User: The target is chemotaxis protein CheW from a Spirochaetota bacterium: MSQRINSATIEKEENLKQIIGFKIKDEEYGLEILKVNEVIRIKEITKLPKAPDFVKGVINLRGDVIPIIDLREKFGIPGDKYSETKRVIIVEVEGRSMGIIVDSVSHVIRIAESQIDTSPFLGGISKEYISGVIKFDERLIVLLNIDKILTTEEKIEMDKIQYSNTKN

The starting antibody Fv, numbered sequentially along each chain, is: VH: QVQLVQSGAEVKKPGSSVKVSCKASGGTFIDLAISWVRQAPGQGLEWMGRIAIIYGFTNYAQKFQGRVTITADESTSTAYMELSSLRSEDTAVYYCASSSGDYELGPDPFDIWGQGTMVTVSS VL: DIQMTQSPSSLSASVGDRVTITCRASQGIYSYVAWYQQKPGKAPKLLIYDASKLQTGVPSRFSGSGSGTDFTFTISSLQPEDIATYYCQQSNLQSYTFGGGTKVEIK

Reply: All structures and binding effects here are computed estimates that experiments would have to confirm.

User: Does VH Y103L/E104S weaken the interaction with CheW?

Reply: Yes, it is predicted to weaken it greatly. In the starting CDR-H3, Tyr103 lies against CheW Ile40, Leu61 and Arg62 and hydrogen-bonds to that arginine. Glu104 forms salt bridges with CheW Arg41 and Arg87 and a backbone hydrogen bond with Val39. The smaller replacements may give up too much at once, though the variant has no reliable pose to show it. The start remains the working design.

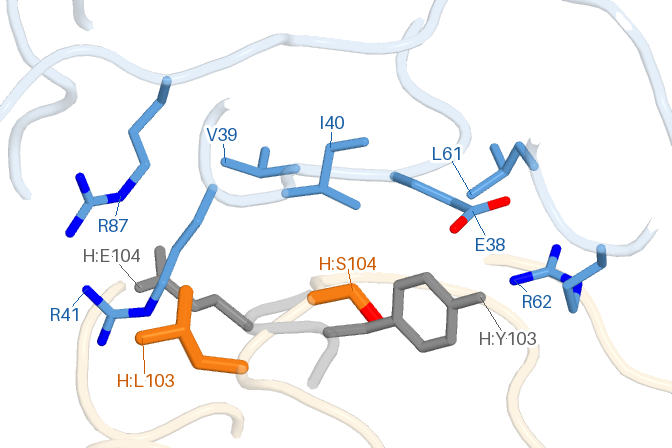
VH Y103L/E104S overlaid on the earlier pose near CheW Ile40, Arg41, Arg62 and Arg87, with old side chains gray, new ones orange and target residues blue. Here and below, any dashes link polar atoms that lie close in one sampled model; the text goes by what most predictions agree on, which may be fewer bonds.

User: Does VH I53T with VL L93W give better affinity than the working design has?

Reply: No, predicted affinity is poorer. VH Ile53 has no steady contact with the target, while VL Leu93 in CDR-L3 rests against CheW Ile33, Val36 and Asn37. Tryptophan may be too bulky there, or threonine may unsettle CDR-H2. The variant's placement is too uncertain to tell.

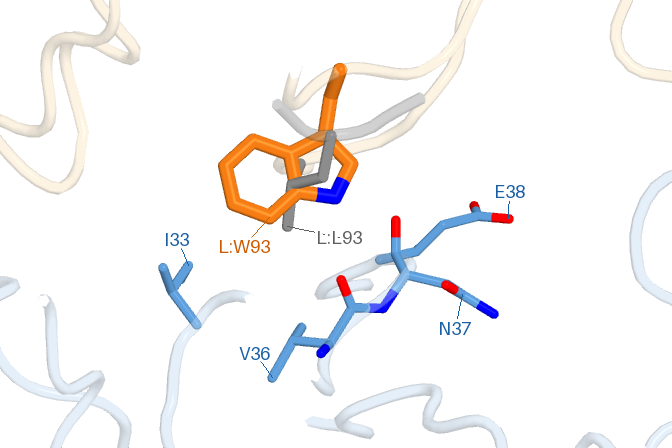
VL L93W overlaid on the earlier pose beside CheW Ile33, Val36 and Asn37.

User: Would the VH I54N/L105W variant bind better or worse?

Reply: Far worse, according to the prediction. Ile54 only grazes CheW His107, but Leu105 both touches CheW Val39 and hydrogen-bonds to it, backbone to backbone. No dependable pose emerges, perhaps because a large indole cannot fit where leucine does.

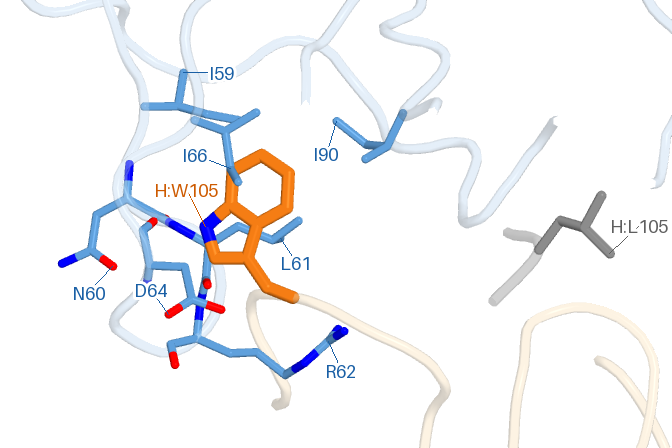
VH L105W overlaid on the earlier pose near CheW Leu61, Arg62 and Ile90.

User: Does VH F57T/L105R weaken the interaction?

Reply: Yes, the modelled interaction is much weaker. Phe57 in CDR-H2 sits against CheW Gln18, Ile33 and Val108, and threonine offers far less nonpolar surface. Arginine also puts a charge where Leu105 meets CheW Val39. Either could explain why no clear binding mode appears.

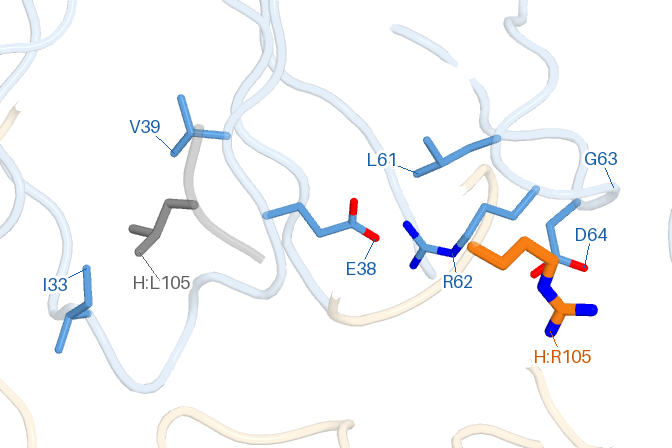
VH L105R overlaid on the earlier pose near CheW Ile33, Glu38 and Val39.

User: Does VH Y55R/P107R improve affinity?

Reply: No, computed affinity is far poorer. Tyr55 contacts CheW Val39 and Val105 and pairs its backbone with Val108, while Pro107 leans on CheW Glu38. Arginine might seem a good partner for that glutamate, but this variant finds no convincing pose. Nonpolar valines probably suit a charged residue at 55 poorly, and losing proline may loosen CDR-H3.

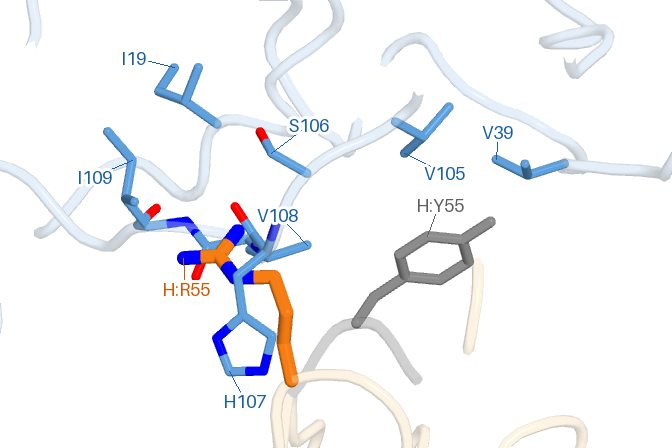
VH Y55R overlaid on the earlier pose beside CheW Val39, Val105 and Val108.

User: Would VH T58W/P107D bind better or worse?

Reply: It is expected to bind far worse. Thr58 only brushes CheW Gln18 and Arg110, and tryptophan adds considerable bulk there. Aspartate would place a negative charge near CheW Glu38, though the new contacts are uncertain. Since both charges at 107 accompany a loss, proline's shape may matter more than charge.

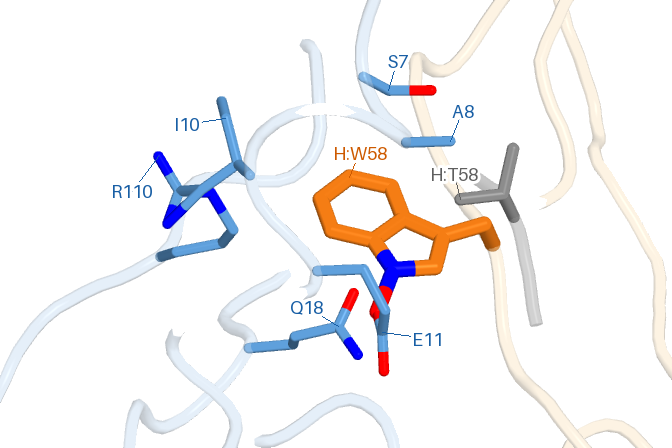
VH T58W with CheW Gln18 and Arg110.

User: Does VH E104I/D108E weaken the interaction?

Reply: No, the predicted interaction tightens, and this becomes the working design. Position 104 gives up its salt bridges to CheW Arg41 and Arg87 and its backbone bond to Val39. Isoleucine instead nestles against Val39, Ile40 and Arg41. Glu108 makes no steady contact, whereas Asp108 paired with CheW Arg62.

VH Asp102 takes over from VH Asp31 in pairing with Arg41, and VL Tyr30 and Tyr32 reach CheW Asn37. VH Tyr55 loses contact with Val39, and VH Tyr103 with Ile40. Nonpolar packing plausibly outweighs the lost charge pairs, but neither change is tested alone.

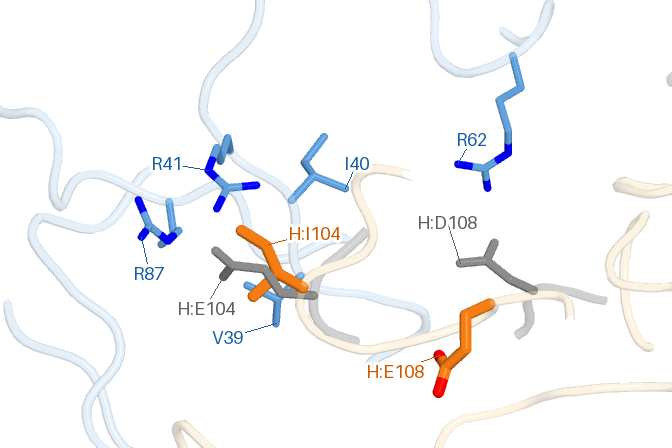
VH E104I/D108E with CheW Val39, Ile40, Arg41, Arg62 and Arg87.

User: Does VH G56I with VL L93K give better affinity than the working design has?

Reply: Yes, predicted affinity is better, and both changes are kept. VH Gly56 has no steady contact in the working design, whereas isoleucine reaches CheW His107. VL Lys93 trades leucine's contacts with CheW Ile33, Val36 and Asn37 for a salt bridge to Glu92. The pose shifts: VL Gln94 leaves CheW Leu34 and hydrogen-bonds to the backbone of Asn37, which VL Tyr30 no longer touches. The added packing and the charge pair may both help.

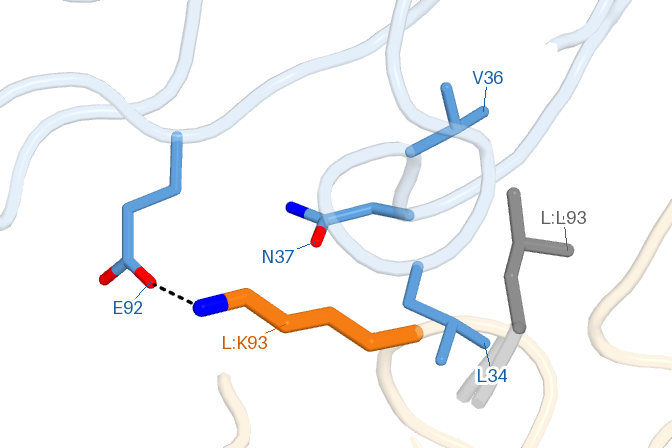
VL L93K, with the two binders overlaid, near CheW Leu34, Val36, Asn37 and Glu92.

User: Would VH D31E/I54L bind better or worse?

Reply: Better, by the prediction, so it becomes the working design. Neither acid at 31 in CDR-H1 holds a steady contact, and Leu54 skims CheW His107 just as Ile54 does. The contacts do not explain this gain.

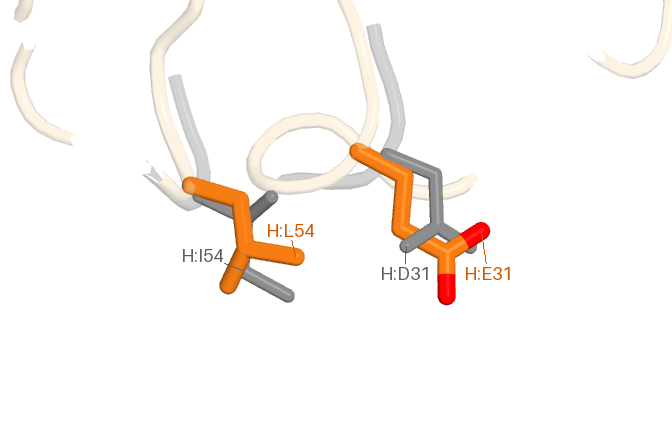
VH D31E/I54L, with no CheW residue close enough to be drawn.

User: Does VH Y55F with VL Y30W weaken the interaction?

Reply: Yes, the prediction is weaker binding. VH Phe55 keeps the backbone bond to CheW Val108 and extends its packing from Val105 to Ile20, Val39 and Val108. VL Trp30 still touches CheW Glu92 but lacks tyrosine's hydrogen bond to it and its contact with Ser97.

VH Glu31 gains salt bridges to CheW Arg41 and Arg87, and VH Asp102 gains one to Lys43. However, VH Thr58 loses its backbone bond to CheW Gln18, and VL Tyr32 lets go of Glu38. The lost hydrogen bonds may count for more than the additions.

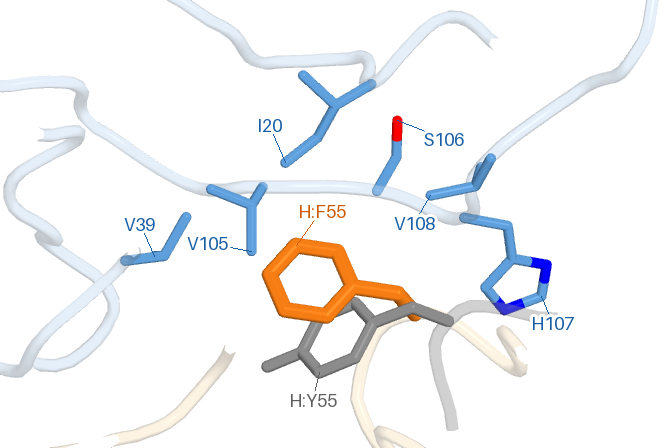
VH Y55F with CheW Ile20, Val39, Val105 and Val108.

User: Does VH Y55Q/L105S improve affinity?

Reply: No, the expected affinity is far poorer. Tyr55 and Leu105 each combine a backbone hydrogen bond with side-chain packing against a CheW valine. Glutamine and serine could in principle keep the backbone bonds, yet no stable placement is found, which suggests that the larger, less polar side chains matter too.

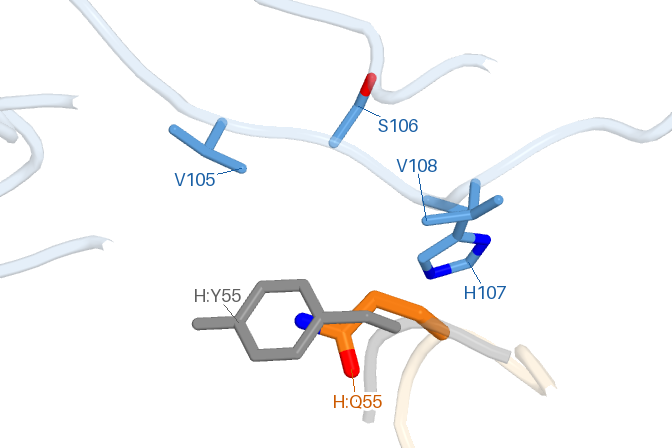
VH Y55Q overlaid on the earlier pose beside CheW Val105 and Val108.

User: Would VH N59H/L105M bind better or worse?

Reply: Worse, in the model. His59 rests against CheW Leu34, which Asn59 hardly reaches, and Met105 keeps both of leucine's interactions with CheW Val39. Methionine's greater flexibility could carry a cost, but the contacts show no clear cause.

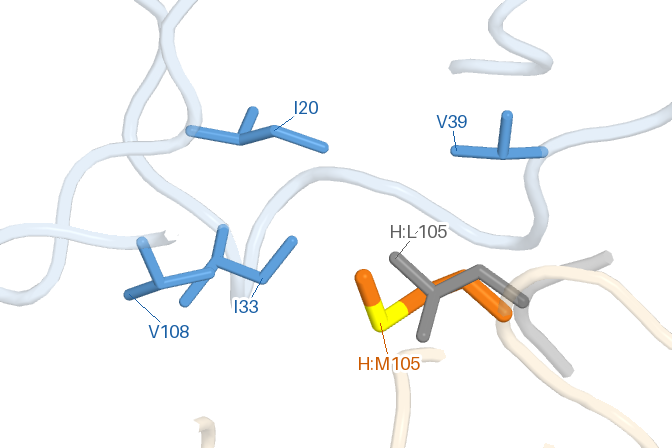
VH L105M with CheW Ile20, Ile33, Val39 and Val108.

User: Does VH L105H/G106L weaken the interaction?

Reply: Yes, predicted binding falls sharply, and the pose is unresolved. Histidine brings a polar ring to leucine's place against CheW Val39. Gly106 passes lightly by CheW Asn37 and Glu38, so a side chain there may crowd them or restrict the bend of CDR-H3.

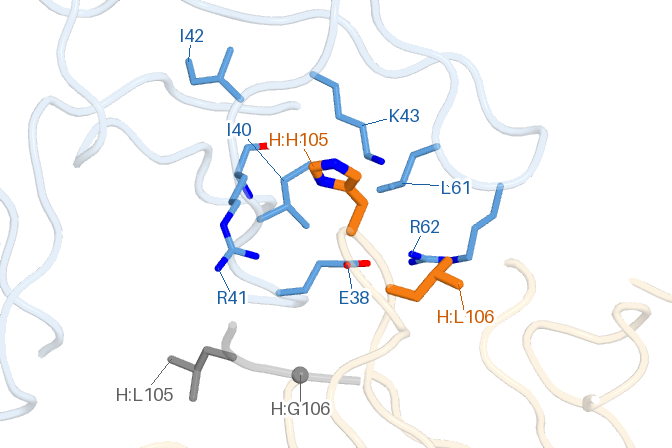
VH L105H/G106L overlaid on the earlier pose near CheW Glu38, Ile40 and Arg62.

User: Does VH Y55F with VL Y30R give better affinity?

Reply: No, modelled affinity is poorer. VH Phe55 again spreads across CheW Ile20, Val39, Val105 and Val108. VL Arg30 trades tyrosine's hydrogen bond to CheW Glu92 and its packing with Glu92 and Ser97 for a salt bridge to Glu92 and a hydrogen bond to Asn37.

VH Glu31 again pairs with CheW Arg41 and Arg87, but the VH Thr58 bond to Gln18 goes, as does the packing of VL Tyr32 against Glu38 and VL Lys93 against Glu92. Both Phe55 variants also replace Tyr30, so either position could be responsible.

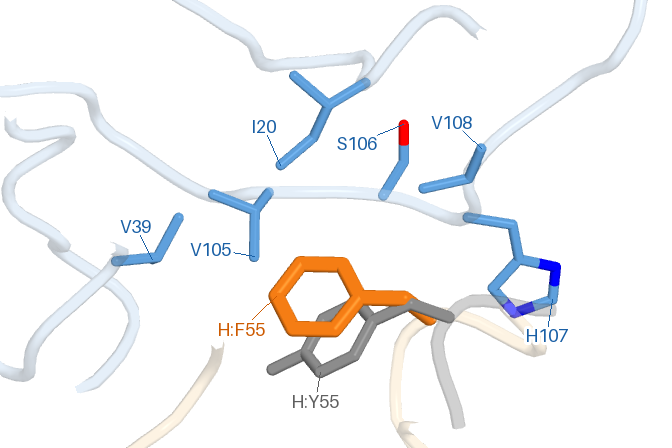
VH Y55F beside CheW Ile20, Val39, Val105 and Val108.

User: Would VH G106Q with VL N92T bind better or worse?

Reply: The prediction is far worse, with no trustworthy pose. VH Gly106 and VL Asn92 both lie at the edge of contact with CheW Asn37. Polar glutamine, like nonpolar leucine at 106, accompanies a large loss, hinting that the loop needs glycine's small size or backbone freedom.

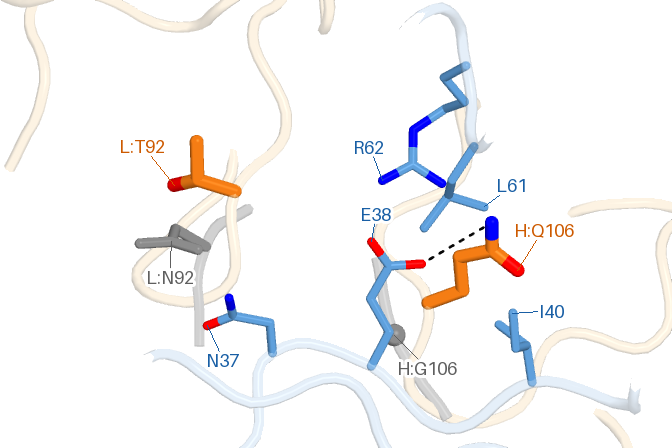
VH G106Q and VL N92T overlaid on the earlier pose near CheW Asn37 and Glu38.

User: Does VH L54H with VL Y32D weaken the interaction?

Reply: Yes, the computed interaction is much weaker. VH His54, like leucine, only grazes CheW His107. VL Tyr32 covers CheW Asn37 and Glu38 and hydrogen-bonds to Glu38, and aspartate exchanges all that for a salt bridge to Arg62. VH Ile104 gains contact with CheW Arg87, but VL Gln94 loses its bond to the Val36 backbone. Losing the ring and putting an acid near Glu38 probably cost more than the bridge returns.

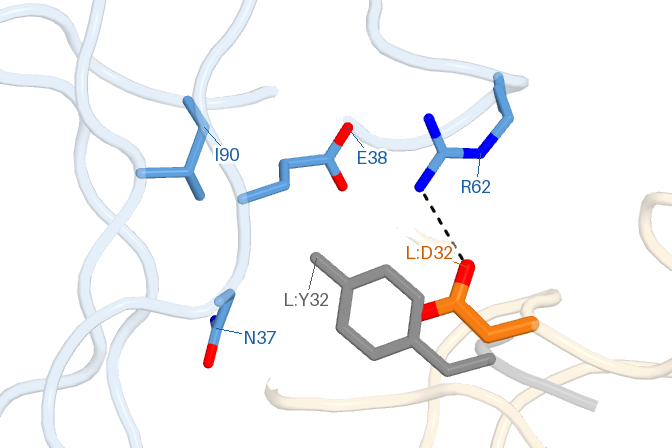
VL Y32D with CheW Asn37, Glu38 and Arg62.

User: Which design is best overall, and what does this target want from a binder?

Reply: The best carries VH D31E/I54L/G56I/E104I/D108E and VL L93K. It has a confidently modelled interface and is predicted to bind far better than the start: VH: QVQLVQSGAEVKKPGSSVKVSCKASGGTFIELAISWVRQAPGQGLEWMGRIAILYIFTNYAQKFQGRVTITADESTSTAYMELSSLRSEDTAVYYCASSSGDYILGPEPFDIWGQGTMVTVSS VL: DIQMTQSPSSLSASVGDRVTITCRASQGIYSYVAWYQQKPGKAPKLLIYDASKLQTGVPSRFSGSGSGTDFTFTISSLQPEDIATYYCQQSNKQSYTFGGGTKVEIK

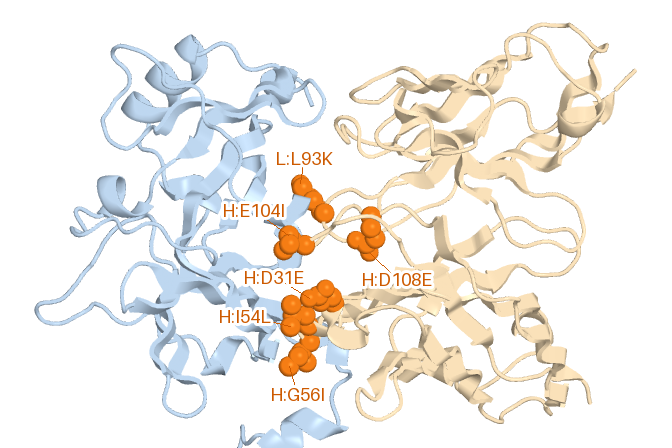
The final complex, with CheW pale blue, the binder pale orange and side chains that differ from the start as orange spheres.

The predictions favor nonpolar and aromatic VH side chains along CheW's strands. In CDR-H2, Tyr55 meets Val105, Ile56 meets His107, and Phe57 meets Gln18, Ile33, Leu34 and Val108. In CDR-H3, Ile104 and Leu105 cover the stretch from Val39 to Arg41, followed by flexible Gly106 and rigid Pro107. Backbone hydrogen bonds from VH 55, 58 and 105 hold CheW Val108, Gln18 and Val39, respectively.

Around this core, they favor VL Tyr30 and Tyr32 hydrogen-bonding to CheW Glu92 and Glu38, and VL Gln94 to the backbone of Val36 and Asn37. Opposite charges pair VH Asp102 with Arg41, VL Asp50 with Arg62, and VL Lys93 with Glu92.

They disfavor polar, charged or bulkier replacements for VH Leu105, glutamine or arginine at VH 55, side chains at VH 106, charges at VH 107, and trading a VL tyrosine for a salt bridge. Because every change comes paired with another, these preferences for individual positions remain inferences.